Scientist: The target is a DUF1801 domain-containing protein from Actinomyces, possibly just one domain of it: MAQNKTRPTDVPVEDFLATATPRRREESRVLIDLMQGITGEPPVMWGPSIIGFGSYHYRYSSGRQGDAALAAFSPRKARMTIYLPDGCARHADALASLGPDSSTVSCVYVSRLSDIDLDVLNGIVTESVAHMRALPDQSQPAEES

The starting design is an antibody Fv, with heavy (HC) and light (LC) chains each numbered sequentially: VH: EVQLVESGGGLIQPGGSLRLSCAASGLTISEYAMHWVRQAPGKGLEWVSVLFPSGSTGYADSVKGRFTISRNNSKNTLYLQMNSLRAEDTAIYYCARQSEGSFDSWGQGTLVTVSS VL: DIQMTQSPSSVSASVGDRVTITCRASQGIDEELAWYQQKPGKAPQLLIYAADSLQSGVPPRFSGSGSGTDFTLTITSLQPEDFASYYCQQAYSWPSFTFGGGTKVEIK

Predicted starting complex, target first:
Amino acid sequence: MAQNKTRPTDVPVEDFLATATPRRREESRVLIDLMQGITGEPPVMWGPSIIGFGSYHYRYSSGRQGDAALAAFSPRKARMTIYLPDGCARHADALASLGPDSSTVSCVYVSRLSDIDLDVLNGIVTESVAHMRALPDQSQPAEES
Amino acid sequence: EVQLVESGGGLIQPGGSLRLSCAASGLTISEYAMHWVRQAPGKGLEWVSVLFPSGSTGYADSVKGRFTISRNNSKNTLYLQMNSLRAEDTAIYYCARQSEGSFDSWGQGTLVTVSS
Amino acid sequence: DIQMTQSPSSVSASVGDRVTITCRASQGIDEELAWYQQKPGKAPQLLIYAADSLQSGVPPRFSGSGSGTDFTLTITSLQPEDFASYYCQQAYSWPSFTFGGGTKVEIK
Repeated sequence: MAQNKTRPTDVPVEDFLATATPRRREESRVLIDLMQGITGEPPVMWGPSIIGFGSYHYRYSSGRQGDAALAAFSPRKARMTIYLPDGCARHADALASLGPDSSTVSCVYVSRLSDIDLDVLNGIVTESVAHMRALPDQSQPAEES
Repeated sequence: EVQLVESGGGLIQPGGSLRLSCAASGLTISEYAMHWVRQAPGKGLEWVSVLFPSGSTGYADSVKGRFTISRNNSKNTLYLQMNSLRAEDTAIYYCARQSEGSFDSWGQGTLVTVSS
Repeated sequence: DIQMTQSPSSVSASVGDRVTITCRASQGIDEELAWYQQKPGKAPQLLIYAADSLQSGVPPRFSGSGSGTDFTLTITSLQPEDFASYYCQQAYSWPSFTFGGGTKVEIK
């Protein structure tokens, strides 16, 4: 299956957030302030549910290529998903200090933002964005296994 | 308590027009994605239209160009203007609020019958 | 548009039976699926959101499962008030939020 098929859309972020709970809307505003502050980029919808900031180009060894957000999150009813394109392994120590969370290769799942340390999250996202910006244009993001 | 009350249904000839209303209480409709859903007699549910807080709209292909969704925020009321009505538009029309990806509040419905 | 294929179209069952209804999406929709119950002459009511989360007030005999393309609604011990029509709905593909064709649960 092709990865990173999600693309920027012209759907207003406000309209997407209108379909979320009040808690998820407020949490999304916190993450928007955080990620916009780190990236300097405005929030944009990527596909149906991902709010992304900035972009980078990737190319896998298979020849698959595309664009992805430098920082992103998805406010789902059951969990908040935070995307780390440089991979969760690079942030293992900081993630241990974050609070209640779970993670995959490139995603951090959080039930409530009030349960985690937002200063730790800020540090993680700051380091992730800095890492991705320092990579050459043809560098690959962390691959999903 | 959230309540949605539809009105404006009735019997109309093909080619005619009707405007449906959905009066809301217990919620501010301009803060939510608000929908119309219809159900033909003996059939399943069919999504018709959405109005978002920004004013953006969406329509099913079967009604695009003939139906217009709108609202009046001071009256807290959602509308569906239905023009060039056809027999296949005969249905009970529901309004619904979208929250958390699902339609958690529905009105009782209003019947529209298009018959010559 | 994402097509939602629901099966069976009807099922005859007795009080106490286990009933299983399936819903298949034409493409992946993660967990963005809802289930609705509609009794004759009444508006639909939300049963399950996010594929497996029960709406407040819904009895625990109802459960939902699945992710991606294949989803299931299960009633573990059918009660007289459960004889109704059931619809799935995807909430993934903006702005069109399509429904499955429905499943009518009838008394055997």

How does it sit on the target?

Colleague: It has no well-defined position. All structures and outcomes here are computed predictions, and real binding may differ. Each variant is compared with the parent sequence, meaning the best design so far.

Scientist: What happens with HC S54I, in CDR-H2, and LC Y49F, in the framework?

Colleague: The pair is predicted to be deleterious. Both mutations remove a hydroxyl that could form hydrogen bonds, but with no reliable placement before or after, contacts cannot explain the result.

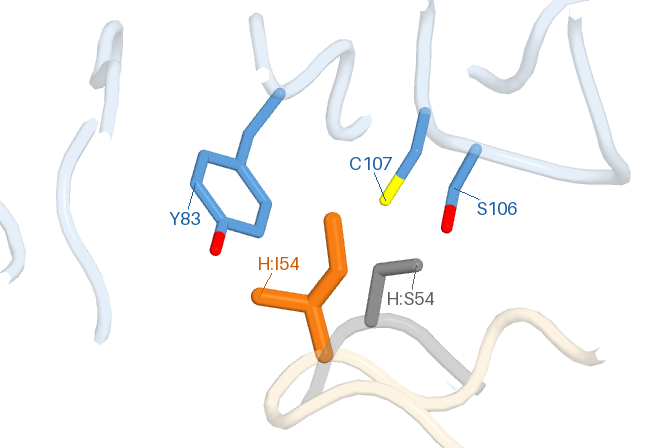
HC S54I with target Tyr83, Ser106 and Cys107, the old binder overlaid on the new pose; close-ups show old side chains gray, new ones orange and target residues blue. Dashes in these pictures mark polar contacts in a single prediction; some don't hold up in repeat predictions, and the text doesn't count them.

Scientist: And HC S99H with LC Y92T, in the third loop of each chain?

Colleague: This variant is also predicted to be deleterious. One side chain grows and the other loses its aromatic ring, and the antibody's position stays uncertain.

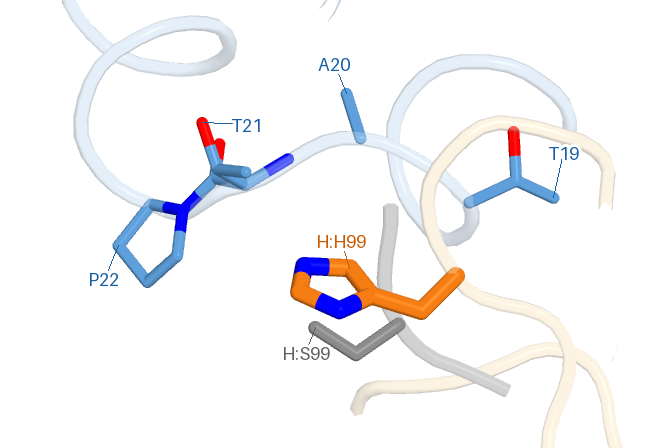
HC S99H with target Thr19, Ala20, Thr21 and Pro22.

Scientist: What about HC P53R in CDR-H2 and LC W94L in CDR-L3?

Colleague: The predicted effect is deleterious. A rigid proline becomes flexible and charged, and a broad aromatic surface shrinks. No dependable interface emerges to show which matters.

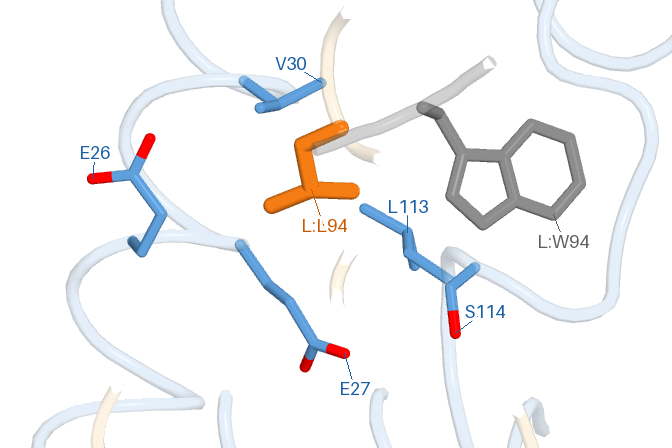
LC W94L with target Glu26, Glu27, Val30, Leu113 and Ser114, the old binder overlaid on the new pose.

Scientist: How do HC E31D, in CDR-H1, and HC S54H fare?

Colleague: They are predicted to be deleterious. Shortening the acid and replacing serine with a ring leaves the placement unresolved, so the parent sequence is still the starting design.

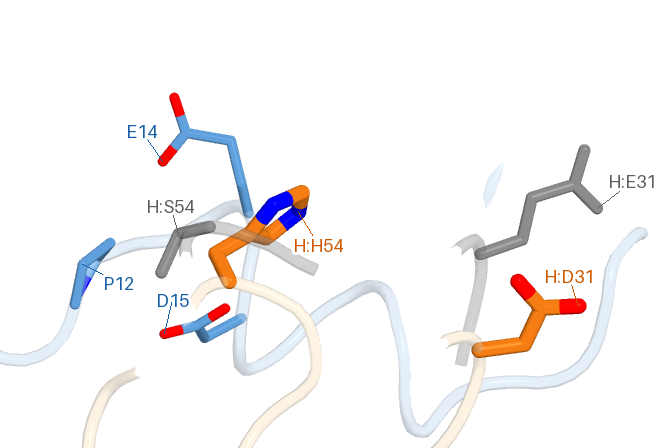
HC S54H and HC E31D with target Pro12, Glu14 and Asp15.

Scientist: And HC G101N in CDR-H3 with LC E31D in CDR-L1?

Colleague: This combination is predicted to be beneficial. A defined pose appears, with LC Asp31 forming a salt bridge to target Arg76. HC Asn101 has no consistent contact, though replacing glycine may restrict the loop's flexibility. Neither mutation can take sole credit, and both enter the parent sequence.

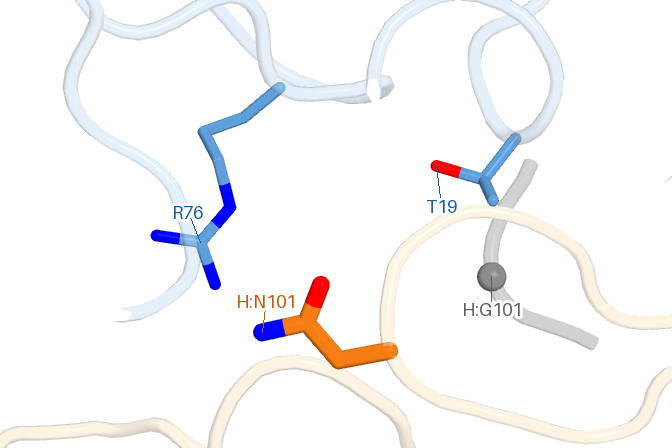
HC G101N with target Thr19 and Arg76.

Scientist: What do HC P53F and HC S54Y do to CDR-H2?

Colleague: They are predicted to be strongly deleterious. In the parent sequence, HC Pro53 rests against target Ala18 and HC Ser54 hydrogen-bonds to target Asp15. The variant has no reliable pose, perhaps because two aromatic rings crowd a loop lying close to that helix.

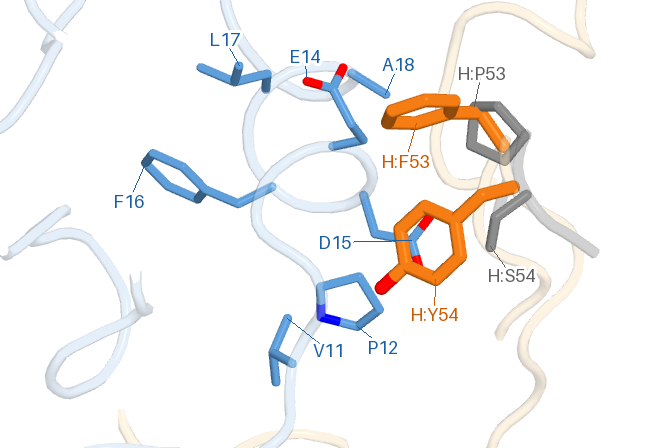
HC S54Y and HC P53F with target Val11, Pro12 and Glu14 through Ala18, the variant overlaid on the earlier pose.

Scientist: How about HC E100Q in CDR-H3 with LC D31E?

Colleague: The prediction is strongly deleterious. HC Glu100 had paired backbones with target Thr19, lain against Arg76 and Lys77, and hydrogen-bonded to the Lys77 backbone. Glutamine removes a negative charge beside these basic residues, while the LC reversion lengthens the acid that bridged to Arg76. Either could explain why the placement becomes uncertain.

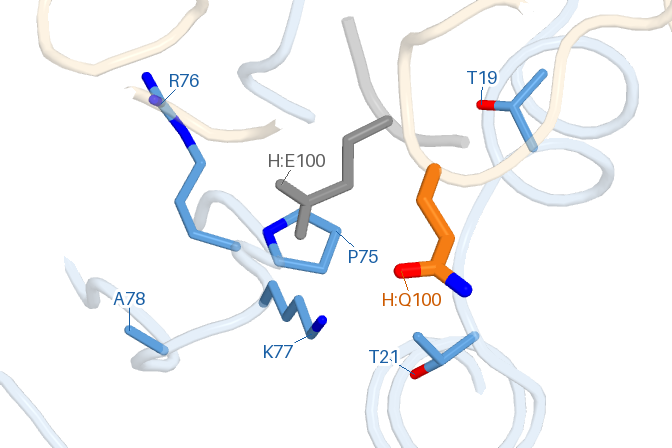
HC E100Q with target Thr19, Thr21, Pro75, Arg76, Lys77 and Ala78.

Scientist: And HC F52K in CDR-H2 with LC Y92F?

Colleague: These are predicted to be strongly deleterious, leaving no defined pose. HC Phe52 had leaned on target Asp15, and LC Tyr92 on target Pro48. Lysine might seem a natural partner for aspartate, but it gives up a flat packing surface. The lost tyrosine hydroxyl could also contribute.

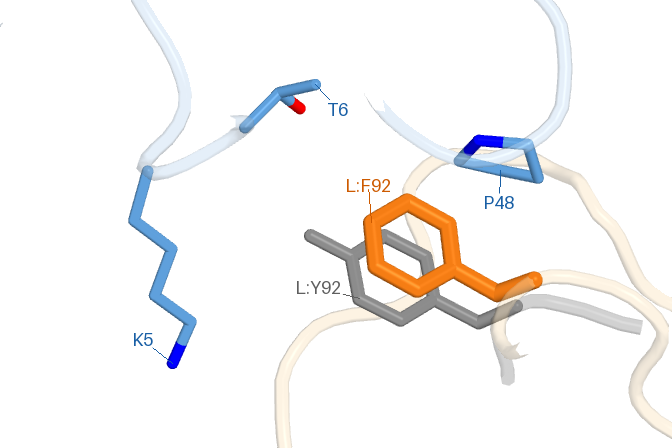
LC Y92F with target Lys5, Thr6 and Pro48, the variant overlaid on the earlier pose.

Scientist: What of HC S56N in CDR-H2 with HC N101G?

Colleague: A deleterious effect is predicted. HC Ser56 had hydrogen-bonded to target Asp15, while HC Asn101 had no regular partner. The pose is now unreliable, possibly because asparagine fits the serine's place poorly or glycine loosens CDR-H3 again.

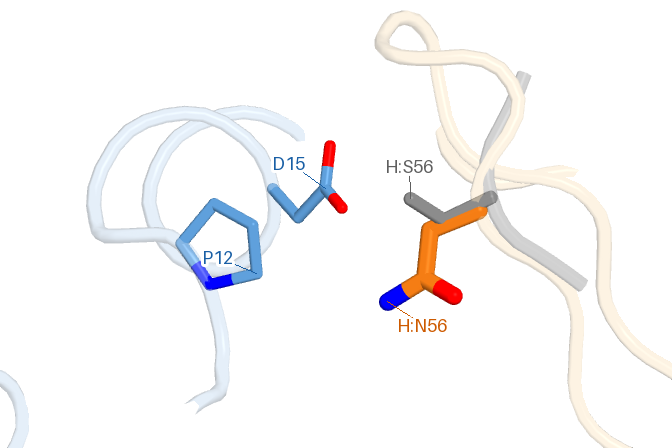
HC S56N with target Pro12 and Asp15.

Scientist: And HC A33G with LC D30I, in the first loop of each chain?

Colleague: Together they are predicted to be beneficial. HC Gly33 gives up alanine's faint contact with target Thr19, and LC Ile30 grazes target Thr6 as aspartate did. The gains lie elsewhere: the backbones of HC Glu100 and Asn101 add hydrogen bonds to Thr19, and HC Pro53 reaches target Asp15, although HC Gln98 stops packing against Thr19. Removing a methyl may let the loops settle around the helix, but that mutation is not isolated. Both join the parent sequence.

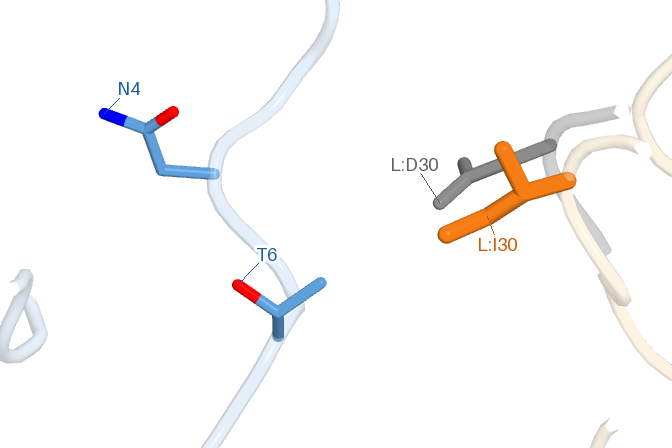
LC D30I with target Asn4 and Thr6.

Scientist: What happens with HC F52L and LC S53N, in CDR-L2?

Colleague: That variant is predicted to be strongly deleterious, with no trustworthy placement. HC Phe52 had covered target Asp15, whereas LC Ser53 only brushed target Ala78. Leucine stays hydrophobic, so this and the lysine variant suggest the ring itself matters, though each carries a second mutation.

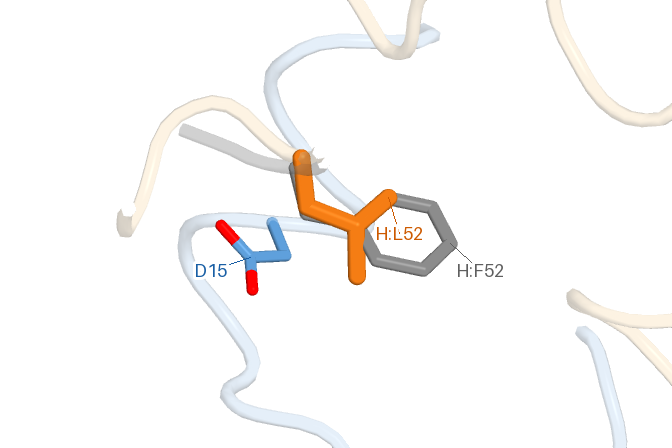
HC F52L with target Asp15.

Scientist: How about HC E100D and HC S102A, both in CDR-H3?

Colleague: They are predicted to be deleterious. HC Asp100 keeps the salt bridge to target Arg76 and the backbone pairing with Thr19, but misses the hydrogen bond to the Lys77 backbone. The recently gained bonds to Thr19 also go. HC Gln98 returns to Thr19 and LC Gln55 bonds to Lys77, apparently without compensating. HC position 102 has no steady contact either way, so glutamate's extra reach is a plausible explanation.

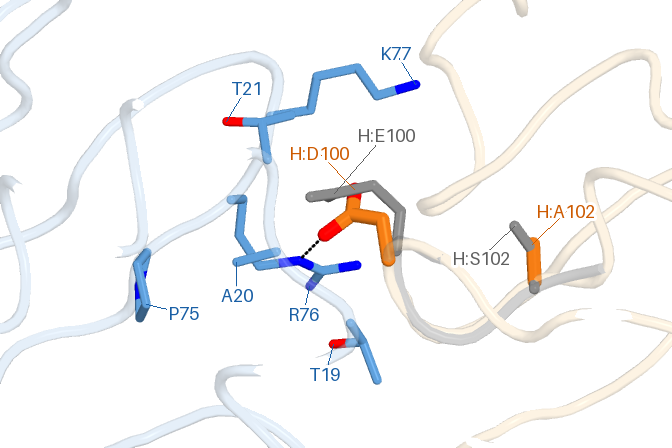
HC E100D and HC S102A with target Thr19 through Thr21 and Pro75 through Lys77.

Scientist: And HC G58N with LC Q55R, in the second loop of each chain?

Colleague: The predicted outcome is strongly deleterious, and the defined pose disappears. HC Gly58 had no lasting contact, and LC Gln55 just reached target Lys77. Arginine there may repel the lysine, or the new asparagine may disturb CDR-H2.

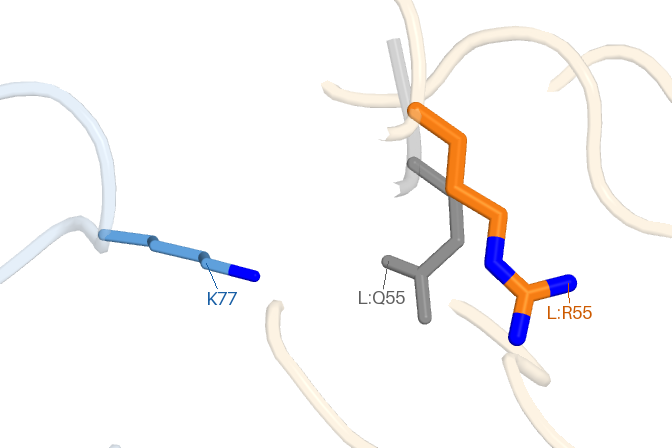
LC Q55R with target Lys77.

Scientist: What about HC S99Y with LC Q55Y?

Colleague: This pair is predicted to be strongly deleterious. HC Tyr99 skims target Thr19, as serine did, and also Thr21, while LC Tyr55 loses the light touch on Lys77. HC Gln98 packs against Thr19 and LC Tyr92 bonds to the backbone of target Lys5, but HC Glu100 and Asn101 lose their added bonds to Thr19. The extra bulk may shift CDR-H3.

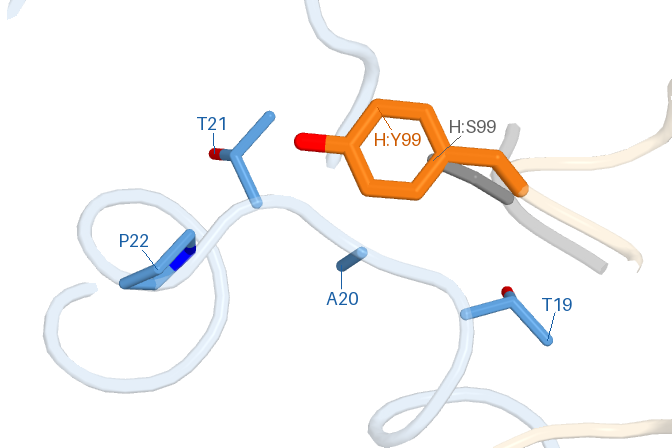
HC S99Y with target Thr19, Ala20, Thr21 and Pro22.

Scientist: And HC Y32F in CDR-H1 with HC S99A?

Colleague: These are predicted to be beneficial, and both pass into the parent sequence. Each removes a hydroxyl, yet HC Phe32 still lightly touches target Ala18 and Arg25, and HC Ala99 still grazes Thr19. The contacts do not explain the gain, though shedding partly buried polar groups could help.

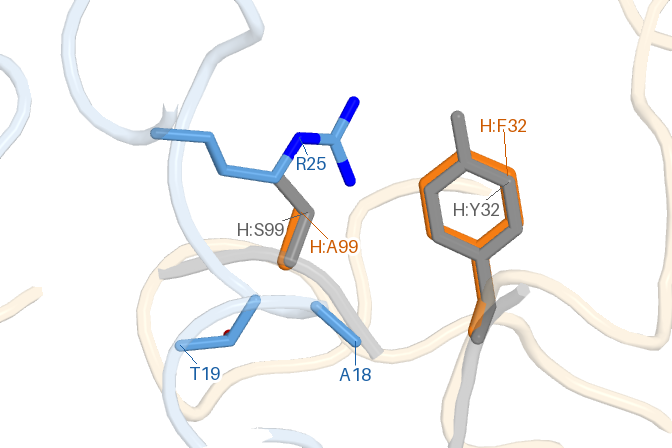
HC Y32F and HC S99A with target Ala18, Thr19 and Arg25.

Scientist: How does HC S54Y fare with LC A91V, in CDR-L3?

Colleague: It is predicted to be strongly deleterious, with the placement uncertain again. HC Ser54 had nestled against target Pro12 and Glu14, hydrogen-bonding to Asp15 and, through the backbone, to Glu14 and Asp15. Tyrosine probably cannot fit there, consistent with every variant that enlarges this serine. Valine might also crowd target Pro48, which LC Ala91 only brushed.

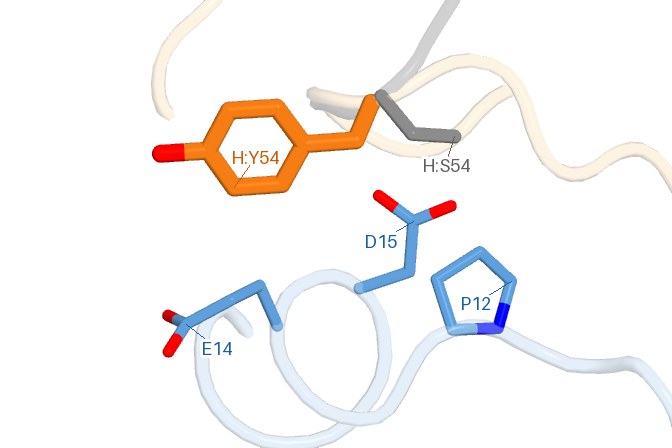
HC S54Y with target Pro12, Glu14 and Asp15.

Scientist: Which design comes out best overall?

Colleague: The one carrying HC Y32F, A33G, S99A and G101N with LC D30I and E31D. It is predicted to be far better than the start, with moderate confidence in its interface.

Its sequence is: VH: EVQLVESGGGLIQPGGSLRLSCAASGLTISEFGMHWVRQAPGKGLEWVSVLFPSGSTGYADSVKGRFTISRNNSKNTLYLQMNSLRAEDTAIYYCARQAENSFDSWGQGTLVTVSS VL: DIQMTQSPSSVSASVGDRVTITCRASQGIIDELAWYQQKPGKAPQLLIYAADSLQSGVPPRFSGSGSGTDFTLTITSLQPEDFASYYCQQAYSWPSFTFGGGTKVEIK

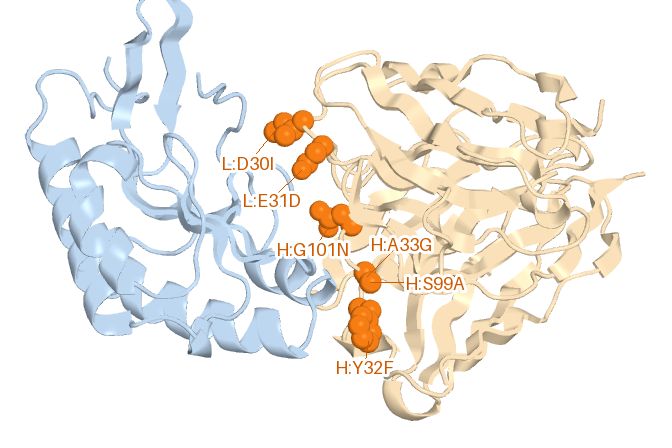
The final complex, target pale blue and binder pale orange, with side chains that differ from the start as orange spheres.

Scientist: So what does this target want from a binder?

Colleague: The predictions favor a close fit along the target helix from Glu14 to Thr19, with aromatic HC Phe52, compact HC Pro53 and small, polar HC Ser54 gathered around Asp15.

They also favor acids facing the target's basic patch. HC Glu100 is long enough to link Thr19, Arg76 and Lys77. In the final pose, LC Glu32, rather than Asp31, supplies the other salt bridge to Arg76, and it hydrogen-bonds to target Ser49. HC Asn101 bonds to Thr19 and the backbone of target Pro48. LC aromatics provide packing: Tyr49 against target Lys77, Tyr92 against Pro48, and Trp94 against Val11, Asp15 and Phe16.

Because the mutations come in pairs, single-position lessons are inferences. Still, the predictions favor small residues at HC 33 and 99. They argue against bulk at HC 53 and 54, losing the ring at HC 52, shortening or neutralizing HC Glu100, and adding positive charge beside target Lys77.